A leucine on a target helix sits in the middle of this site, where a phenylalanine and a tyrosine from different helices of the starting binder meet it. The target is a DUF4259 domain-containing protein from Amycolatopsis, and the binder is a three-helix minibinder of 66 residues.

Target sequence: MTVPDREQVARTWTELISGAITRSAAHAWAVRWVEDEPERVTDPMTGSALLHLHGFDQACTADGLVGPGASTDWLHSEADIAAAFTHWQTATAEFDRNPAGYRAKARERALELLREERAGGGQSS

Starting binder: MPRRRLERFLRSFRRQLTKKADLDEEELEALYELVEKKVEEVRAAGGSDRDAAAVFFAVYERIFFR

Folding the sequences together gives this model.
């Protein structure tokens, strides 16, 4: 019932890295806050962590977005899960130090993505 | 009702973009249309609701984590 905070999401992510919980358990815990009650998660960095924990149980398919593998290959390796936690910790510190700068950089990357798709998509066939 | 679950996920994703990317409404709509196009390609290939959610997560990672 209680909305997770940064300490709880960091603990859950650490438990996933250590193997104390499974990817399926992390997903099941996060799904309420990602799919059912996202508006209650007011801290964007907590929301960010929940979105990751929700997604680590995804498998990579042969026609998936990320890369080659059998249908049972994980989209995120164990190394990817650990690296994403490090990136999340760094991003959270940056956000707390300069939230406007953090948002501006994210906006620039989103606009760059749109420009890339327009350039490539204009010749789509 | 598989569409209802995907719609709830999309609201959370849009909320994250609004809170963290400082995009205006037109920019959000353009990005959303791009993601919808990618999701339709996955569904045409026989993808599940989980596969569609992976598309949104991949876009999210490119914006916020490279």
């Amino acid at each position: 019932m209680t909305v997770p905070d940064r300490e709880q999401v960091a603990r859950t992510w650490t438990e996933l890295i250590s193997g104390a919980i499974t990817r399926s358990a992390a997903h099941a815990w996060a799904v309420r806050w990602v799919e059912d009650e996202p508006e209650r998660v007011t801290d964007p960095m907590t929301g960010s962590a929940l979105l990751h924990l929700h997604g680590f149980d995804q498998a990579c398919t042969a026609d998936g977005l990320v890369g080659p593998g059998a249908s049972t290959d994980w989209l995120h390796s164990e190394a990817d899960i650990a690296a994403a936690f490090t990136h999340w910790q760094t991003a959270t510190a940056e956000f707390d130090r300069n939230p406007a700068g953090y948002r501006a950089k994210a906006r620039e990357r989103a606009l760059e993505l749109l420009r890339e798709e327009r350039a490539g998509g204009g010749q789509s066939s | 009702m598989p569409r209802r679950r995907l719609e709830r996920f999309l609201r959370s994703f849009r909320r994250q973009l609004t809170k963290k990317a400082d995009l205006d409404e037109e920019e959000l709509e353009a990005l959303y249309e791009l993601v919808e196009k990618k999701v339709e390609e996955v569904r045409a290939a026989g993808g599940s609701d989980r596969d569609a959610a992976a598309v949104f997560f991949a876009v999210y990672e490119r914006i916020f984590f490279r």

All structures and binding outcomes here are computed predictions, not measurements.

## Step 1: Y60W

Binder Tyr60, in helix 3, hydrogen-bonds to target Ser48 and rests against Leu51 and His52. With Y60W, predicted binding is essentially unchanged. Tryptophan keeps the Ser48 bond and the Leu51 contact, so either large ring seems to serve. Tyrosine stays.

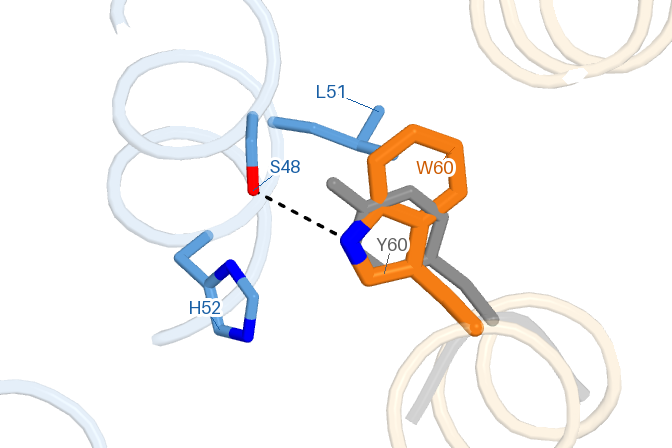
Y60W beside target Ser48, Leu51 and His52, with the old side chain gray, the new one orange and target residues blue. Only one of the repeated predictions is pictured each time, with dashes for its possible hydrogen bonds; the discussion ignores those that don't recur across predictions.

## Step 2: A21Y+F64Y

Ala21, in the binder's loop after helix 1, touches target Ala106, while helix 3's Phe64 meets target Tyr102 and Ala106. The pair ranks far worse and is dropped. The binder can no longer be placed reliably. Crowding around Ala106 is plausible, but neither tyrosine can be singled out.

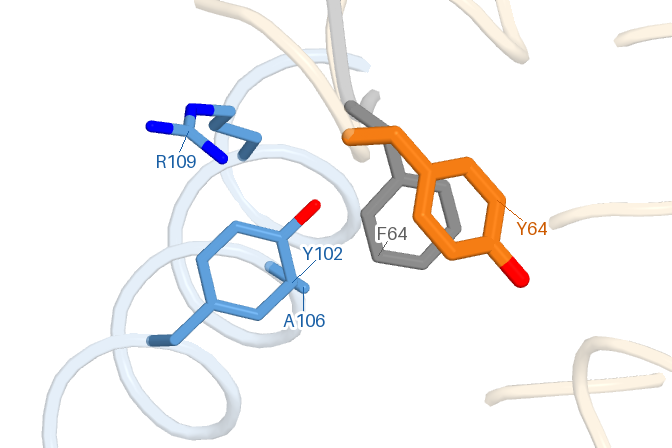
F64Y with target Tyr102, Ala106 and Arg109.

## Step 3: R8E+K20W

In binder helix 1, Arg8 touches target Glu35 and pairs with Asp36; Lys20 contacts target Pro44 and Tyr102 and bonds to Ser48. The variant ranks about the same and is not kept. Glu8 sits near the like-charged Glu35, and Trp20 lies against target Thr42 and Pro44. Both changes may be mild, or their effects may cancel.

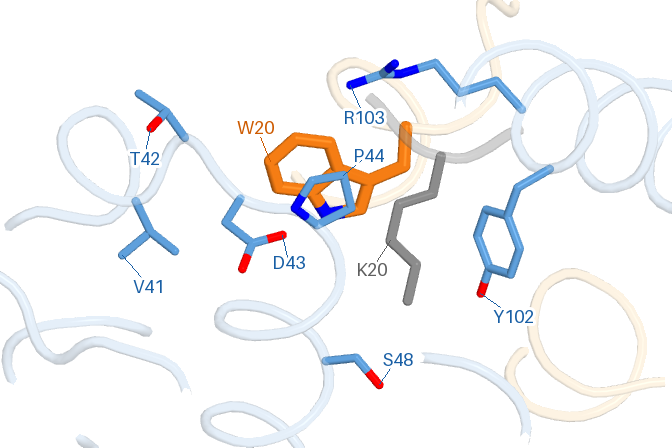
K20W with target Thr42, Pro44, Ser48 and Tyr102.

## Step 4: Q16S

Gln16, in binder helix 1, lies against target Gly47. Q16S leaves predicted binding about level. Serine only grazes target Leu51, suggesting that the glutamine contributes little at this stage. The starting design remains the best so far.

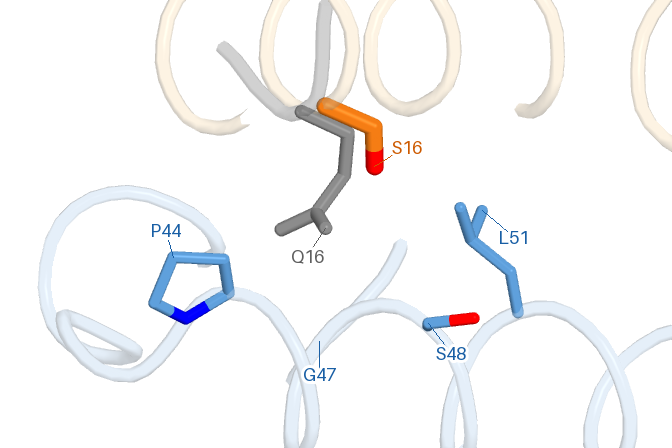
Q16S with target Pro44, Gly47, Ser48 and Leu51.

## Step 5: K19L

Near the end of helix 1, binder Lys19 hydrogen-bonds to the backbone of target Val41, and its own backbone bonds to Arg103. K19L is predicted to bind better and becomes the best design so far. Leucine settles against target Pro44, while binder Arg11 and Arg15 gain bonds to the target backbone at Asp36 and Val41, respectively. A nonpolar side chain probably suits the proline ring, with Arg15 taking over the lysine's polar role.

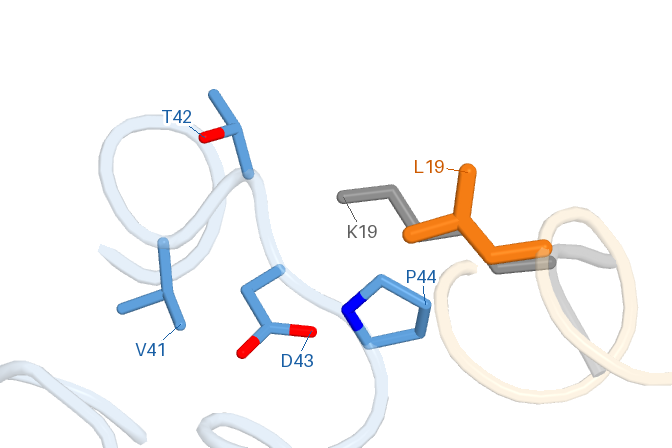
K19L with target Val41, Thr42, Asp43 and Pro44.

## Step 6: D51L+R66Q

Binder Asp51, early in helix 3, bonds to target Gln58 and touches Val66 and Gly67. The binder's terminal Arg66 bonds through its backbone to target Arg109. Predicted binding is reduced, and both mutations are discarded. Leu51 finds no lasting partner and Gln66 hardly reaches Arg109, so lost contacts at either end of the helix could be responsible.

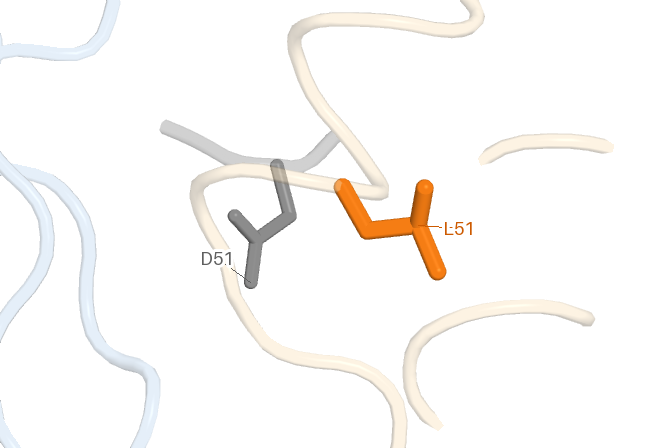
D51L, with the old binder laid onto the new pose and no target residue near enough to draw.

## Step 7: R15N+A21G

Binder Arg15 bonds to the backbone of target Pro38, Glu39 and Val41, and binder Ala21 touches target Ala106. This pair is expected to reduce affinity sharply and is rejected. Both new residues make only glancing contact. Asparagine is probably too short to reach the same carbonyls, and glycine may also loosen the loop.

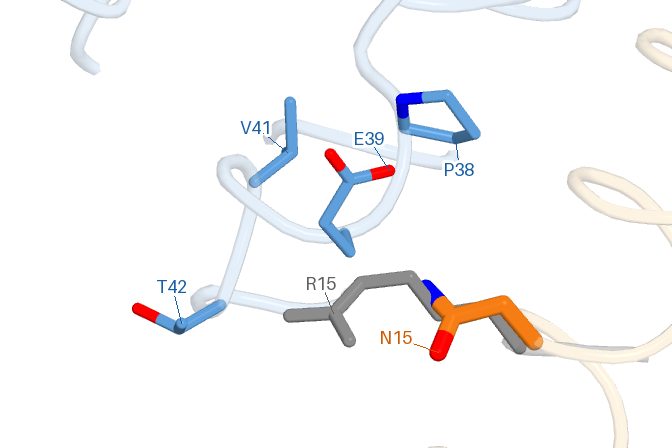
R15N with target Pro38, Glu39, Val41 and Thr42.

## Step 8: R8H+E27Q

Binder Arg8 forms salt bridges with target Glu35 and Asp36. Glu27, in binder helix 2, pairs with target Arg107 and touches Leu111. The variant ranks worse and is set aside. His8 still touches Glu35 and Gln27 still touches Leu111, but the salt bridges are gone. Since step 3 tolerates a charge reversal at position 8, losing Glu27 is the likelier cause.

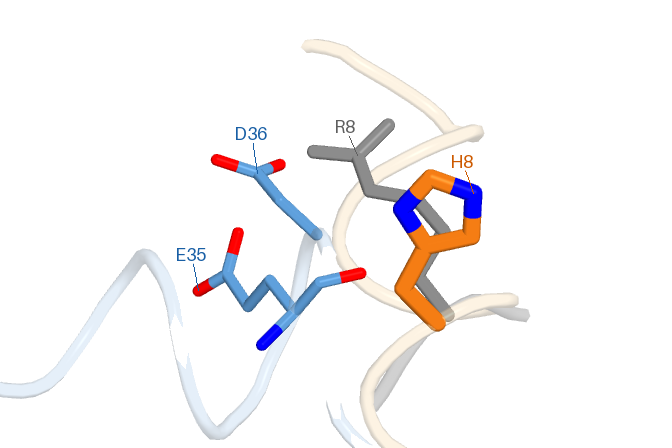
R8H with target Glu35 and Asp36.

## Step 9: D51S+F65S

Binder Asp51 contacts target Gln58, Val66 and Gly67, while Phe65, at the far end of helix 3, leans on target His52 and His87. Predicted binding is improved, and both serines join Leu19 in the best design so far. Ser51 bonds to the backbone of Val66 through both its side chain and its main chain; Ser65 has no stable contact. A small hydroxyl side chain may let the binder approach this target strand closely, although removing the phenylalanine could also help.

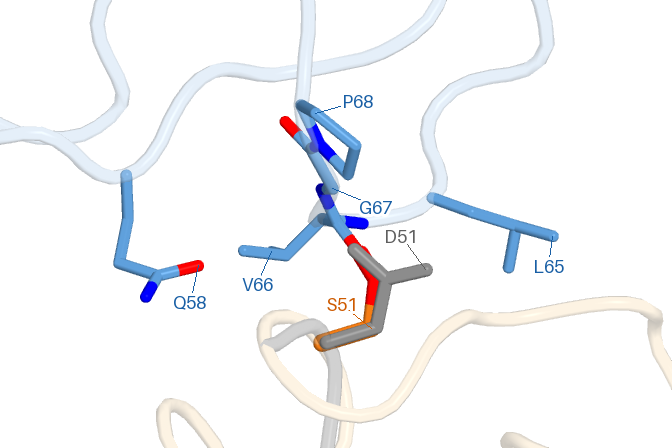
D51S with target Gln58, Leu65, Val66, Gly67 and Pro68.

## Step 10: L19R+E27S

Binder Leu19 rests on target Pro44, and binder Glu27 pairs with target Arg107. The result ranks far worse, so neither mutation is kept. Arg19 bonds to the target backbone at Val41 and Thr42, but binder Arg15 loses its Val41 bond, and Ser27 makes no salt bridge. Competition between the arginines and the missing charge pair are both plausible costs.

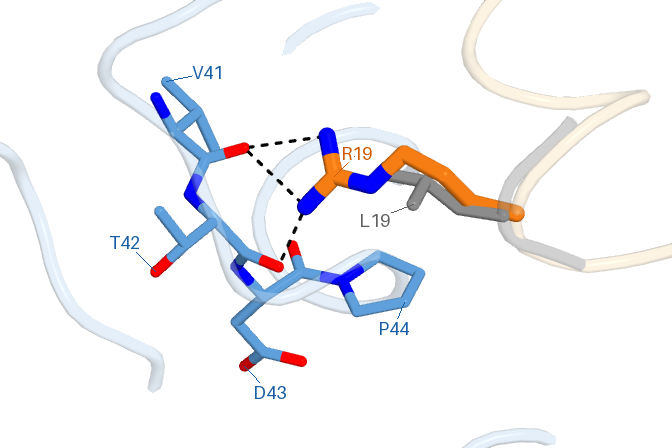
L19R with target Val41, Thr42, Asp43 and Pro44.

## Step 11: R8K+R50D

Binder Arg8 pairs with target Asp36. Arg50, in binder helix 3, pairs with target Asp57 and touches Gln58 and Pro68. Together the mutations are expected to enhance affinity, and both are carried forward. Lys8 simply touches target Glu35, while Asp50 lies along target Val66, Gly67 and Pro68 and bonds through its backbone to Gln58. A closer fit to the strand may outweigh the lost salt bridges, though neither mutation is tested alone.

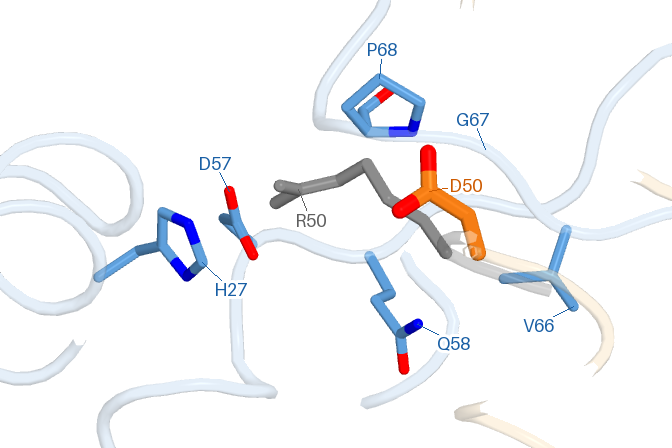
R50D with target Asp57, Gln58, Val66, Gly67 and Pro68.

## Step 12: A30E+F57M

Binder Ala30, in helix 2, touches target Leu114, and helix 3's Phe57 contacts target Leu51, His52 and His76. The ranking hardly moves, and the pair is not adopted. Glu30 adds a salt bridge to target Arg118, whereas Met57 retains only Leu51. A gain at one position may offset a loss at the other.

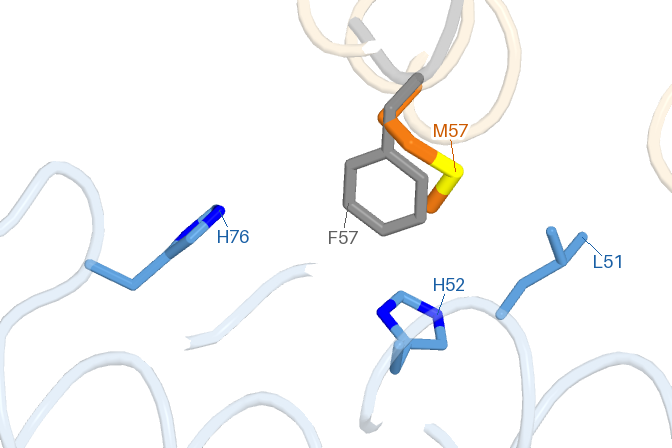
F57M with target Leu51, His52 and His76.

## Step 13: Y60H+S65E

Binder Tyr60 covers target Leu51 and His52, while binder Ser65 just brushes His52 and His87. The variant is predicted to bind far worse and is dropped. Neither new side chain makes firm contact. Given that tryptophan is tolerated at position 60, histidine may be too small and polar for Leu51, but the charge of Glu65 could contribute too.

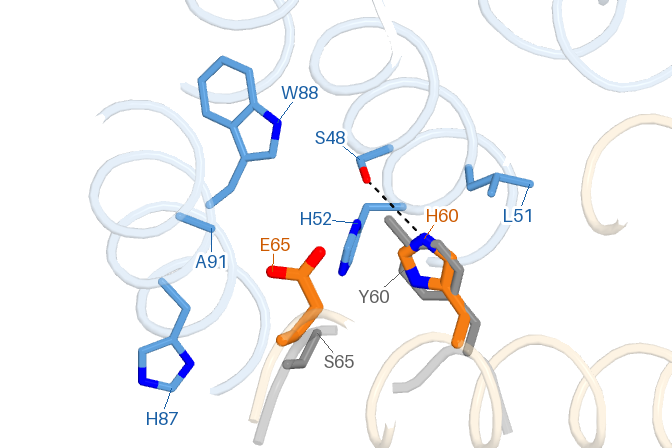
Y60H+S65E with target Ser48, Leu51, His52, His87, Trp88 and Ala91.

## Step 14: S48H+E61Y

The binder's own Ser48, in the loop before helix 3, grazes target Val66, and binder Glu61 lightly contacts target His52 and His76. This combination ranks worse and is not retained. His48 reaches target Gly67 and Pro68, and Tyr61 bonds to His52. However, binder Tyr60 leaves target Leu51 and binder Arg11 loses its bond to target Asp36, suggesting that the new contacts displace more useful ones.

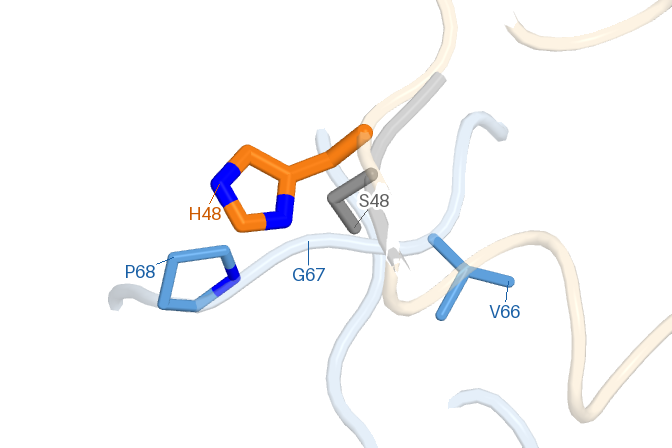
S48H with target Val66, Gly67 and Pro68, the old binder laid onto the new pose.

## Step 15: L23E+F57Y

Binder Leu23, in the loop after helix 1, sits against target Arg107 and Ala110; binder Phe57 meets target Leu51, His52 and His76. Predicted binding is greatly reduced, and the pair is rejected. No dependable model of the complex emerges, so contacts cannot explain the result. Burying a charge in place of leucine is one possible penalty.

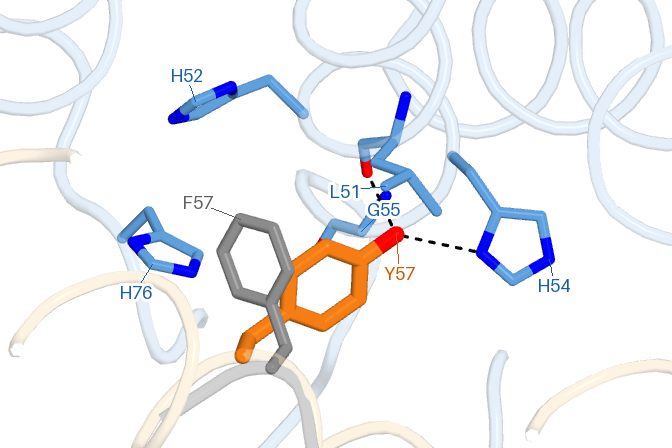
F57Y with target Leu51, His52, His54, Gly55 and His76.

## Step 16: Q16F+E27V

Binder Gln16 now bonds to the backbone of target Pro44 and touches Ser48 and Leu51, and binder Glu27 still pairs with target Arg107. The design ranks far worse and is discarded. Phe16 contacts target Val34, Pro38, Val41, Gly47 and Leu51, but binder Arg11 loses its bonds to the target backbone. Val27 keeps only target Leu111. The bulky ring may shift helix 1, compounding the loss of the salt bridge.

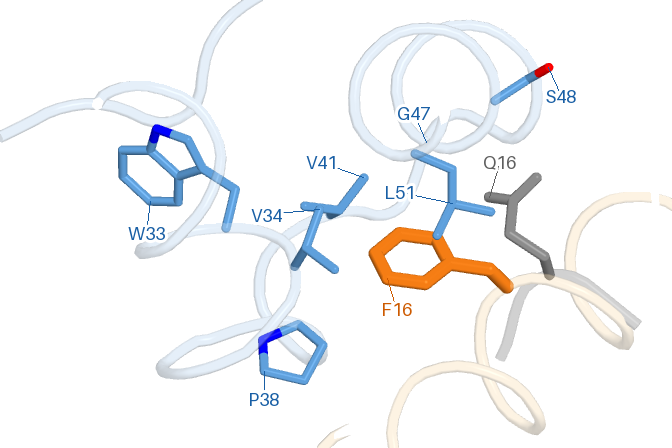
Q16F with target Val34, Pro38, Val41, Gly47 and Leu51.

## Step 17: Q16K+K20M

Binder Gln16 contacts target Pro44, Ser48 and Leu51, and binder Lys20 lies across target Pro44, Met45 and Tyr102. Expected affinity falls steeply, so neither mutation stays. Lys16 keeps the Pro44 backbone bond and Met20 adds target Phe95, while binder Phe57 loses Leu51. These modest changes do not clearly explain so large a drop, though a charge beside Leu51 may be costly.

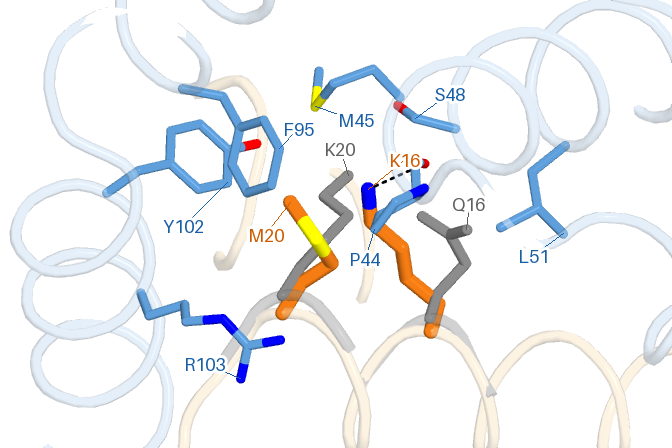
Q16K+K20M with target Pro44, Met45, Ser48, Leu51, Phe95 and Tyr102.

## What this target wants

The best design overall comes from step 11. It carries R8K+K19L+R50D+D51S+F65S, ranks far better than the start and has a confidently predicted interface.

Final binder: MPRRRLEKFLRSFRRQLTLKADLDEEELEALYELVEKKVEEVRAAGGSDDSAAAVFFAVYERIFSR

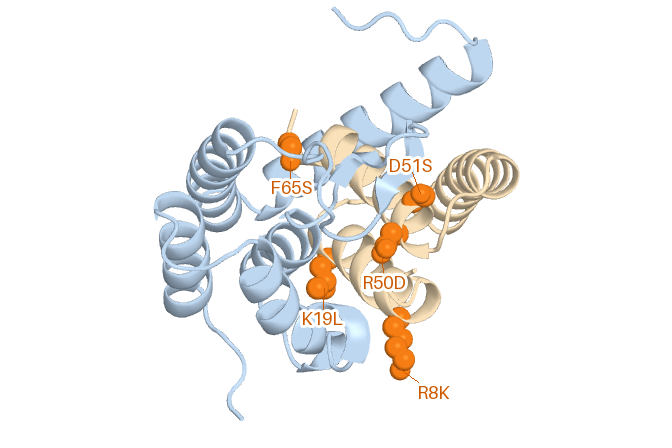
The final complex, with the target pale blue, the binder pale orange and side chains that differ from the start as orange spheres.

At the center, the predictions favor large, mostly nonpolar side chains over target Leu51. Binder Phe9, Phe57 and Tyr60 supply them, and tryptophan is tolerated at 60. In helix 1, the clearest preference, isolated by a single mutation, is leucine at 19 against target Pro44. Nearby, the long side chains of binder Arg11 and Arg15 reach the target backbone.

The remaining preferences rest on paired mutations and are less certain. The predictions favor short polar residues at binder positions 50 and 51, beside the target strand at Val66, and glutamate at 27, opposite target Arg107. They also favor keeping binder Ala21, Leu23 and Phe64 against the target helix bearing Ala106 and Ala110. Binder position 65 needs no aromatic ring, and position 8 needs no salt bridge.

The changes to avoid are those found in poorer-ranking binders: removing the charge at 27, shortening Arg15, putting a smaller polar ring at 60, introducing charge at 16, 19 or 23, and adding bulk at 16, 21, 48 or 61.